Q: The target is the nickel import ATP-binding protein NikD from Helicobacter.

Target sequence: MLLEVRNLTLQLQTTFLLKDLFFKIESGKTSVLLGGSGSGKTLCMSSLQGIIPPNLKQISIEILLDNKRLNEKDIFKSRGRLFSSIMQNPRTCFNPLYTIKSHIKETIKALNQVYNTKNIELILDEVGLDANVLNLYPFEISGGMLQRIMIGIALLSKTPFLLADEPTSDLDILIQYKILDILKKLQADKNLGILLITHNLDIALNMADTIYIIDNGRMINTFETYNLSNMQYSNIPIVQTIIDKFRTKELKCF

Starting minibinder: MFFLSESRKKQLIEMWEALGVDLSDYEDMIDHIEDIVDYYEDELKEERAKKDDDDDDKPINLDAFREWVRDMLEDFIYALKLENQ

Predicted structure:
Amino acid sequence: MLLEVRNLTLQLQTTFLLKDLFFKIESGKTSVLLGGSGSGKTLCMSSLQGIIPPNLKQISIEILLDNKRLNEKDIFKSRGRLFSSIMQNPRTCFNPLYTIKSHIKETIKALNQVYNTKNIELILDEVGLDANVLNLYPFEISGGMLQRIMIGIALLSKTPFLLADEPTSDLDILIQYKILDILKKLQADKNLGILLITHNLDIALNMADTIYIIDNGRMINTFETYNLSNMQYSNIPIVQTIIDKFRTKELKCF
Amino acid sequence: MFFLSESRKKQLIEMWEALGVDLSDYEDMIDHIEDIVDYYEDELKEERAKKDDDDDDKPINLDAFREWVRDMLEDFIYALKLENQ
């Protein structure tokens, strides 16, 4: 499946917060939106989901699924059917009054599915967790484990696309790579299309099939990661930094 | 309603609103964290009382619970502050 965003343009009063942005997500591949704080990365992800702040004017957005345009009704209905999302900080996503099992039951109910113990144990295993976490409260679980539970819960919806907004930024480096490896494996095993939002160049190079560089709501550059071996020079400083990092041994850790 | 949704954000916001806290005053939100932590502890005790007939729960570490809730509220305030910049 191919999901494509074109001509994404959002305006606050007379100022374009986003102008003529584009990106695509393909099954079995990872697209990375790379940019610093305030670049508009998160607004891109929320716009794809039809979540646009009411004070912003939507000048244009074209969303295509397998070359067929989606209207606003289709986009609104797409949440939980085309997309699953994982958030940067899992703590604010969980209610400490309830066990992990209760969170999963509520999600299954919201999806109009039947609670299947074997399926849940399989999903927990896919994110590297034992079923005993089901009886734990969020406050009894480490941040890295809670992040993996959040990924597991996102998998319950069985959507073709996964949207991840800075999914490792609050974790130590070893746990970050564990989370990224889980996402890589899930992408391959489930043929997921992943949109990953990050400001970290090493994460982008490790994860991406395609990199979209965004600054101040504008597309700066776009390239396929496999083409980096043919790139020698760029007049764009961040692209040159990416080329230099690709040519070092740091890229061999993928 | 408890996971990965705008309803969770609204639920958290309502806790400060119930205390009369202006959501644009982040220092005042921080000053009221302990009141919300106390509310969460009372809710935990009430929820566990409903489940006493099931009798399958081991003791809860209330210090860990309170610290986790405090961290969650601080994370939320920080996220809200960034969103409104």
């Amino acid at each position: 499946m191919l999901l494509e965003v074109r001509n994404l343009t959002l305006q606050l009063q007379t100022t374009f917060l986003l102008k003529d942005l584009f990106f695509k997500i393909e099954s079995g591949k990872t697209s990375v939106l790379l940019g610093g704080s305030g670049s508009g990365k998160t607004l891109c992800m929320s716009s794809l989901q039809g979540i646009i702040p009411p004070n912003l004017k939507q000048i244009s957005i074209e969303i295509l699924l397998d070359n067929k345009r989606l209207n606003e009704k289709d986009i609104f209905k797409s949440r939980g059917r085309l997309f699953s999302s994982i958030m940067q900080n899992p703590r604010t996503c969980f209610n400490p009054l309830y066990t992990i099992k209760s969170h999963i039951k509520e999600t299954i109910k919201a999806l109009n599915q039947v609670y299947n113990t074997k399926n849940i144990e399989l999903i927990l295993d896919e994110v590297g967790l034992d079923a005993n976490v089901l009886n734990l409260y969020p406050f009894e679980i480490s941040g890295g484990m809670l992040q993996r539970i959040m990924i597991g819960i996102a998998l319950l919806s069985k959507t073709p696309f996964l949207l991840a907004d800075e999914p490792t930024s609050d974790l130590d480096i070893l746990i970050q790579y564990k989370i990224l490896d889980i996402l890589k494996k899930l992408q391959a095993d489930k043929n997921l299309g992943i949109l990953l939002i990050t400001h970290n160049l090493d994460i982008a190079l490790n994860m991406a099939d395609t990199i979209y560089i965004i600054d101040n709501g504008r597309m700066i550059n776009t390239f396929e990661t496999y083409n980096l071996s043919n790139m020698q020079y760029s007049n764009i400083p961040i692209v040159q930094t990416i080329i230099d990092k690709f040519r070092t041994k740091e890229l061999k850790c993928f | 309603m408890f996971f990965l949704s705008e309803s969770r954000k609204k639920q958290l916001i309502e806790m400060w609103e119930a205390l009369g806290v202006d959501l644009s005053d982040y220092e005042d939100m921080i000053d009221h964290i302990e009141d919300i932590v106390d509310y969460y502890e009372d809710e935990l005790k009430e929820e566990r009382a409903k489940k006493d007939d099931d009798d399958d729960d081991k003791p809860i570490n209330l210090d860990a619970f309170r610290e986790w809730v405090r961290d969650m509220l601080e994370d939320f305030i920080y996220a809200l502050k960034l969103e409104n910049q």

A: All structures and outcomes here are predicted rather than measured, and real binding may differ.

Q: Binder I60 touches target Y137 and F139, while binder W68 lies against target R91, P96, P138 and F139, hydrogen-bonding to the P138 backbone. Does the I60->W, W68->D mutant lose affinity?

A: Yes, predicted affinity drops sharply, so the starting design remains the baseline. In a shifted pose, W60 adds a hydrogen bond to target E140 and D68 forms a salt bridge with target R91. Placing a charge beside proline and phenylalanine may outweigh both, though neither edit is isolated.

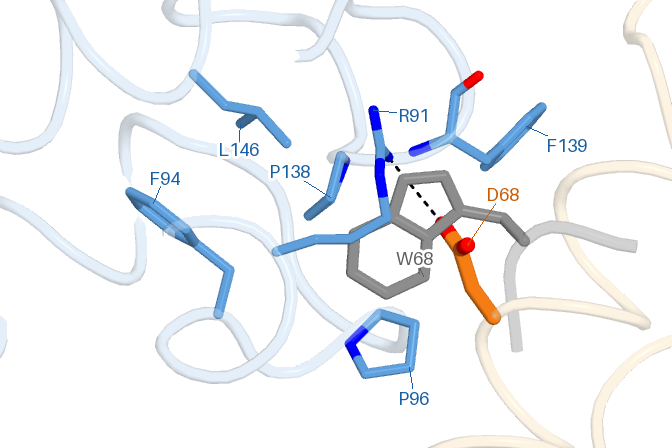
Binder W68->D near target R91, P96 and F139, with the old side chain gray, the new one orange and target residues blue. Here and below, any dashes link polar atoms that lie close in one sampled model; the text goes by what most predictions agree on, which may be fewer bonds.

Q: Binder R8 hydrogen-bonds to target F94's backbone and touches N95; binder E47 grazes target Y98. Briefly: R8->K with E47->K, and binding?

A: Little predicted effect. K8 bonds to the backbones of target R91 and F94, and K47 rests against target Y98. Lysine plausibly replaces arginine as a donor. Neutral edits like these are not carried forward.

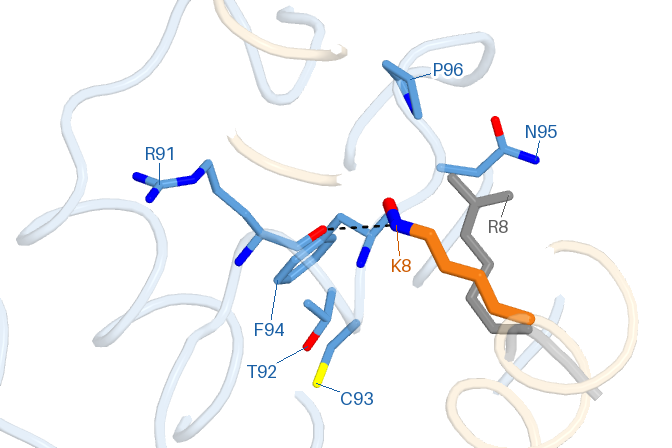
Binder R8->K beside target R91, T92 and F94.

Q: Binder F3 contacts target C93, F94 and I153. What happens to affinity with F3->Q?

A: Predicted affinity holds steady. Q3 only brushes target A110, suggesting that the ring's hydrophobic contacts are dispensable.

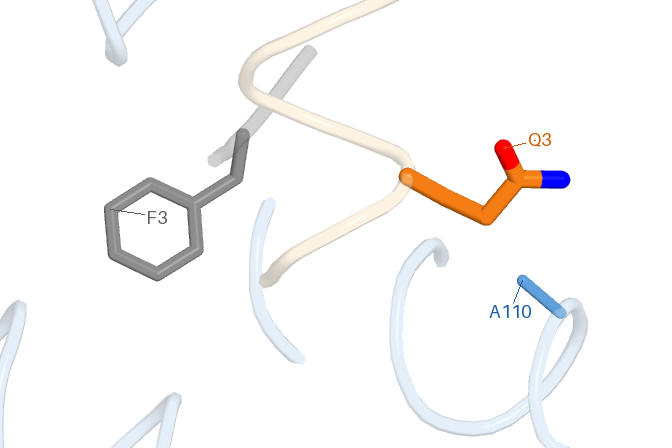
Binder F3->Q near target A110, with the old binder overlaid on the new pose.

Q: Binder R8 meets target F94 and N95, and binder loop residue I60 meets target Y137 and F139. Is binding preserved, improved or reduced following R8->F and I60->Q?

A: Preserved, in the model. F8 lies along target T92, F94, N95 and P96, while Q60 makes no lasting contact. Both positions may be tolerant, or a gain may offset a loss.

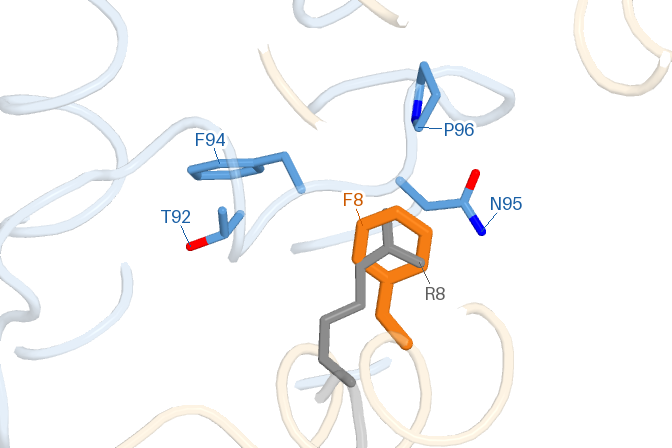
Binder R8->F beside target T92, F94, N95 and P96.

Q: Would R8->Q alone, replacing that same partner of target F94 and N95, be worth keeping?

A: Not especially; predicted binding barely changes. The pose moves, but Q8 retains the backbone hydrogen bond and the N95 contact, so positive charge seems unnecessary here.

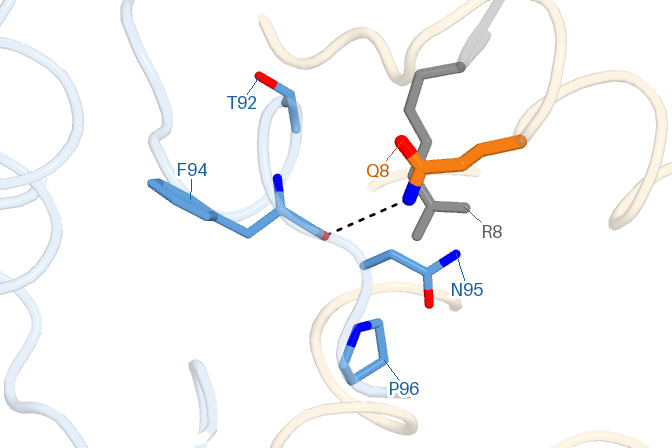
Binder R8->Q beside target F94 and N95.

Q: In the binder's third helix, M72 touches target R91 and P96, while D75 hydrogen-bonds to target N89 and forms a salt bridge with R91. Does the M72->Q, D75->R mutant lose affinity?

A: No, predicted affinity is preserved. Both new side chains only skim the target, but the binder shifts and its M1 makes a backbone hydrogen bond with target N95, which may compensate.

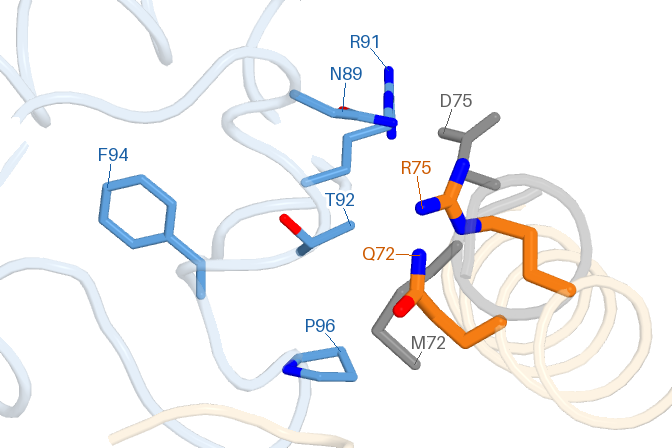
Binder M72->Q and D75->R near target N89, R91 and T92.

Q: Binder R48 grazes target Y137, and binder W68 covers target R91, P96, P138 and F139. Briefly: R48->I with W68->M, and binding?

A: The pair severely impairs predicted binding. I48 remains peripheral. M68 reaches the same patch plus target F94, but lacks the P138 hydrogen bond, and the pose shifts. Losing the broad aromatic face is a likely cause, though not an isolated one.

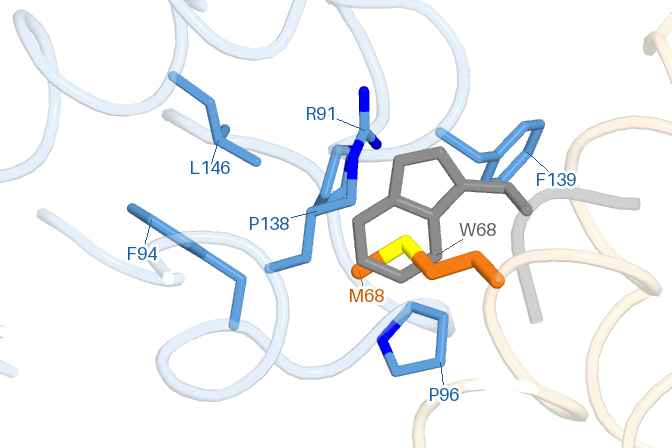
Binder W68->M among target R91, F94, P96, P138 and F139.

Q: L44, in the binder's second helix, touches target L97; F65, in its third, touches target P96, L97 and F139. What happens to affinity with L44->M and F65->I?

A: Predicted affinity falls steeply. No reliable binding arrangement emerges, so contacts cannot explain it. Isoleucine branches near the backbone and might fit this helix poorly, but either edit could contribute.

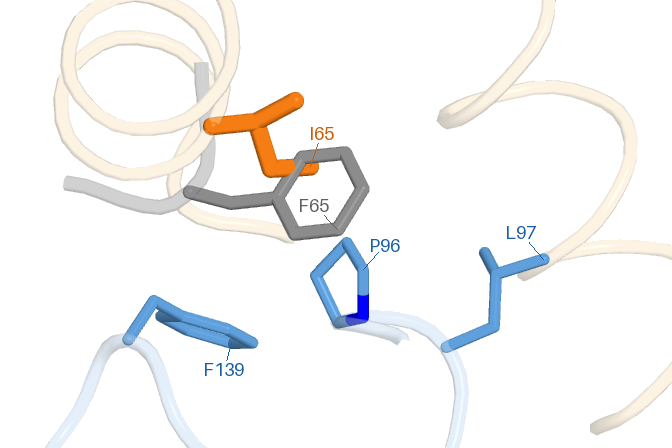
Binder F65->I near target P96, L97 and F139, with the mutant overlaid on the earlier pose.

Q: Binder F3 sits against target C93, F94 and I153. Is binding preserved, improved or reduced following F3->Y?

A: Predicted binding is preserved. The binder repositions, leaving Y3 in faint contact with target M87 and C93. Again, snug packing here appears optional.

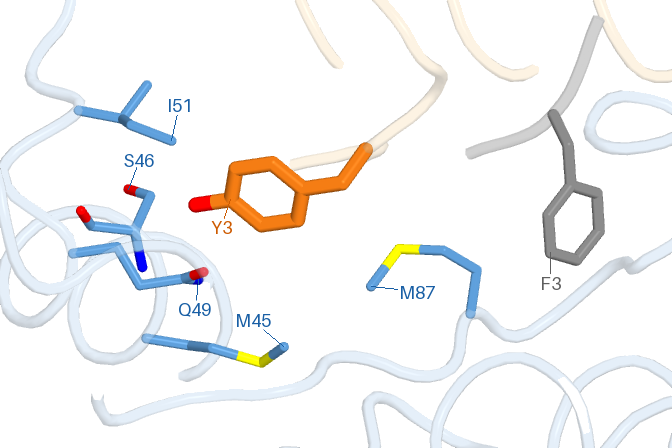
Binder F3->Y near target I51 and M87, with the old binder overlaid on the new pose.

Q: Would F65->M, replacing the binder ring that meets target P96, L97 and F139, be worth keeping?

A: Yes, predicted binding improves, and this becomes the baseline. M65 touches only target F139, but the pose shifts, bringing binder L44 onto target Y137 and F139, and binder R8 onto target C93. A flexible, unbranched side chain may let its neighbours settle better.

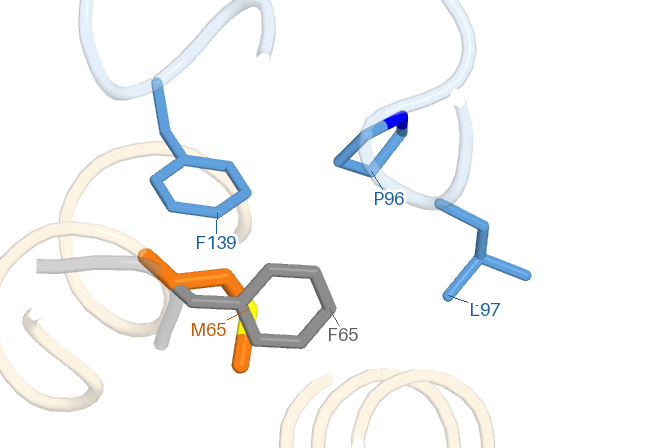
Binder F65->M beside target P96, L97 and F139.

Q: Binder W68 still covers the patch around target P138, bonding to its backbone, and binder D75 pairs with target N89 and R91. Does the W68->F, D75->L mutant lose affinity?

A: Yes, the predicted loss is large. In a shifted pose, F68 covers the patch without the hydrogen bond, and L75 touches target N89 and T92 without polar bonds. Removing both polar attachments together may be the cause.

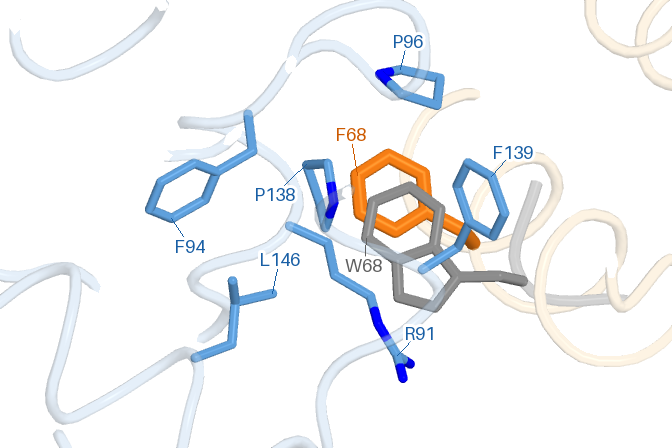
Binder W68->F among target R91, P96, P138 and F139.

Q: L4, in the binder's first helix, touches target C93. Briefly: L4->I and binding?

A: No appreciable effect is predicted. I4 keeps that contact and adds target I153; the two similar hydrophobic residues seem interchangeable.

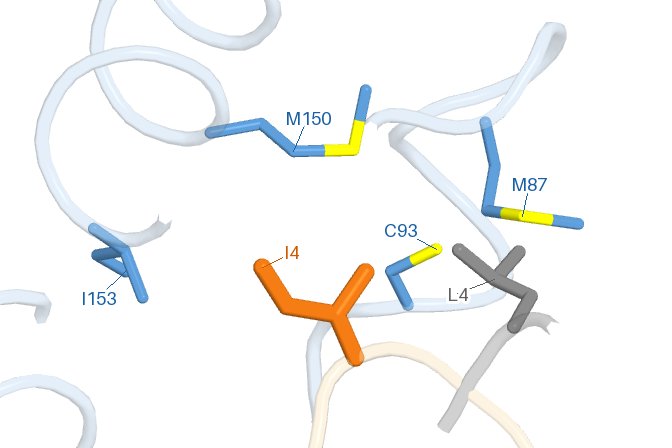
Binder L4->I near target C93 and I153, with the old binder overlaid on the new pose.

Q: Binder R8 now lies along target C93, F94 and N95, and binder L44 against target Y137 and F139. What happens to affinity with R8->M and L44->M?

A: Predicted affinity rises, and both edits join the baseline. M8 gives up the backbone hydrogen bond but adds target T92, M44 adds target L97, and binder Q11 hydrogen-bonds to target N95. Broader packing over these loops may explain the gain, though neither edit can be credited alone.

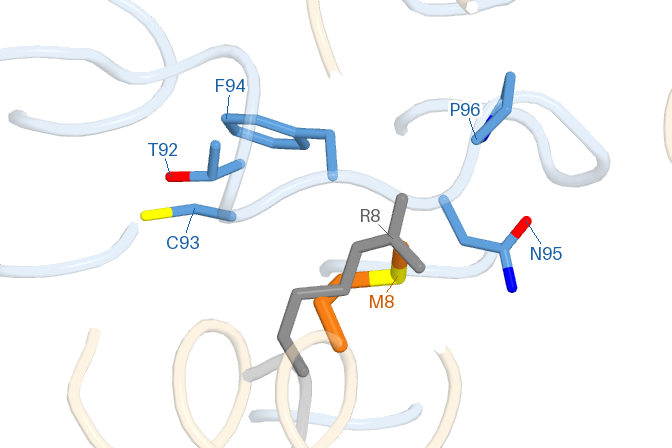
Binder R8->M along target T92, C93, F94 and N95.

Q: Binder loop residue D55 has no stable target contact, while binder D75 bonds with target N89 and R91. Is binding preserved, improved or reduced following D55->N and D75->L?

A: Reduced, by prediction. N55 stays unengaged, and L75 merely rests against target R91, which gains a salt bridge to binder D71. Leucine probably suits this polar spot poorly, although the earlier D75->R mutant suggests that aspartate is not indispensable.

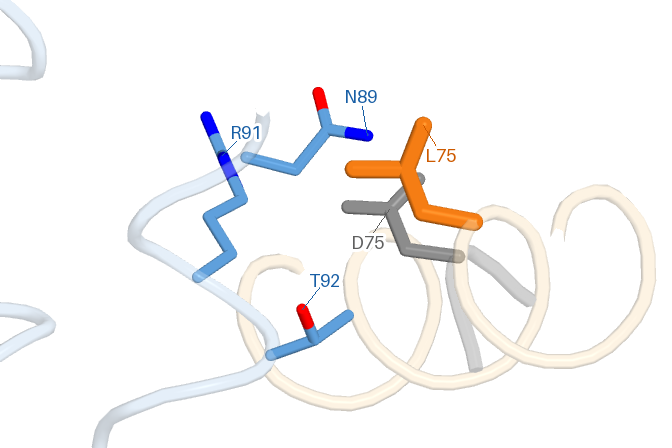
Binder D75->L near target N89, R91 and T92.

Q: Binder E17 makes no lasting target contact, and binder W68 now touches target R91, P96, P138 and F139 without its hydrogen bond. Would E17->K with W68->F be worth keeping?

A: Not especially; predicted binding hardly moves. K17 remains unengaged, while F68 keeps those contacts and adds target L146. An aromatic ring seems sufficient on this baseline, so the earlier loss with W68->F may reflect D75->L or the different background.

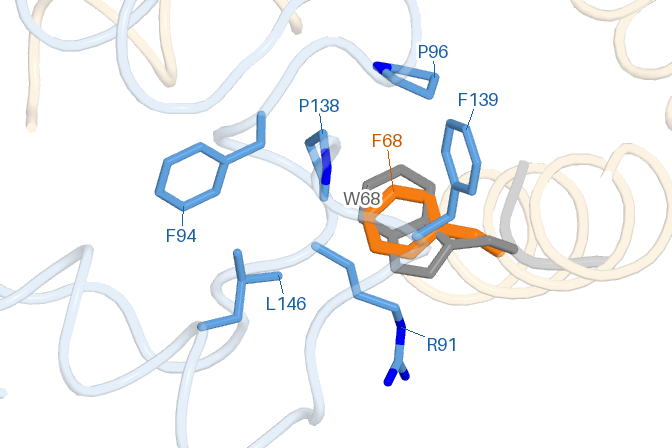
Binder W68->F among target P96, P138, F139 and L146.

Q: Which design comes out best overall?

A: The one carrying R8->M, L44->M and F65->M. It is predicted to bind better than the start, with a confidently modelled interface.

Final sequence: MFFLSESMKKQLIEMWEALGVDLSDYEDMIDHIEDIVDYYEDEMKEERAKKDDDDDDKPINLDAMREWVRDMLEDFIYALKLENQ

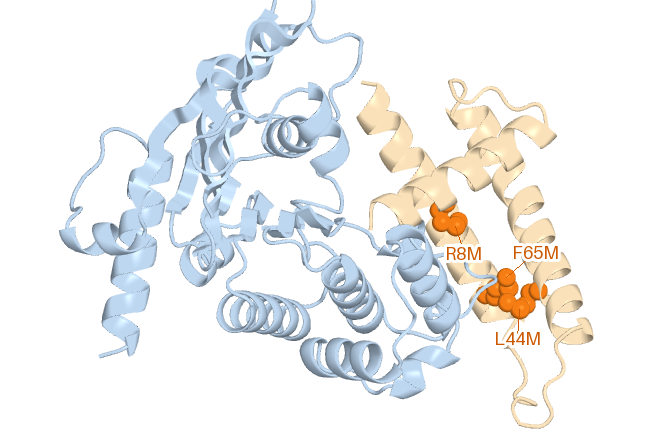
The final complex, with the target pale blue, the binder pale orange and side chains that differ from the start as orange spheres.

Q: What does this target want from a binder?

A: The predictions favor hydrophobic cover over the target loops bearing P96, L97, Y137, P138 and F139. On the binder, that means an aromatic residue at 68, methionine at 65 and, taken together, methionines at 8 and 44, with position 8 lying along target T92 to N95. They also favor a polar residue at binder 75, where aspartate pairs with target N89 and R91. Binder positions 3 and 4 tolerate the replacements tried, and position 8 needs no charge.

The predictions discourage leucine at 75, aspartate or methionine at 68, and isoleucine at 65, though each warning rests on mutants carrying another edit too.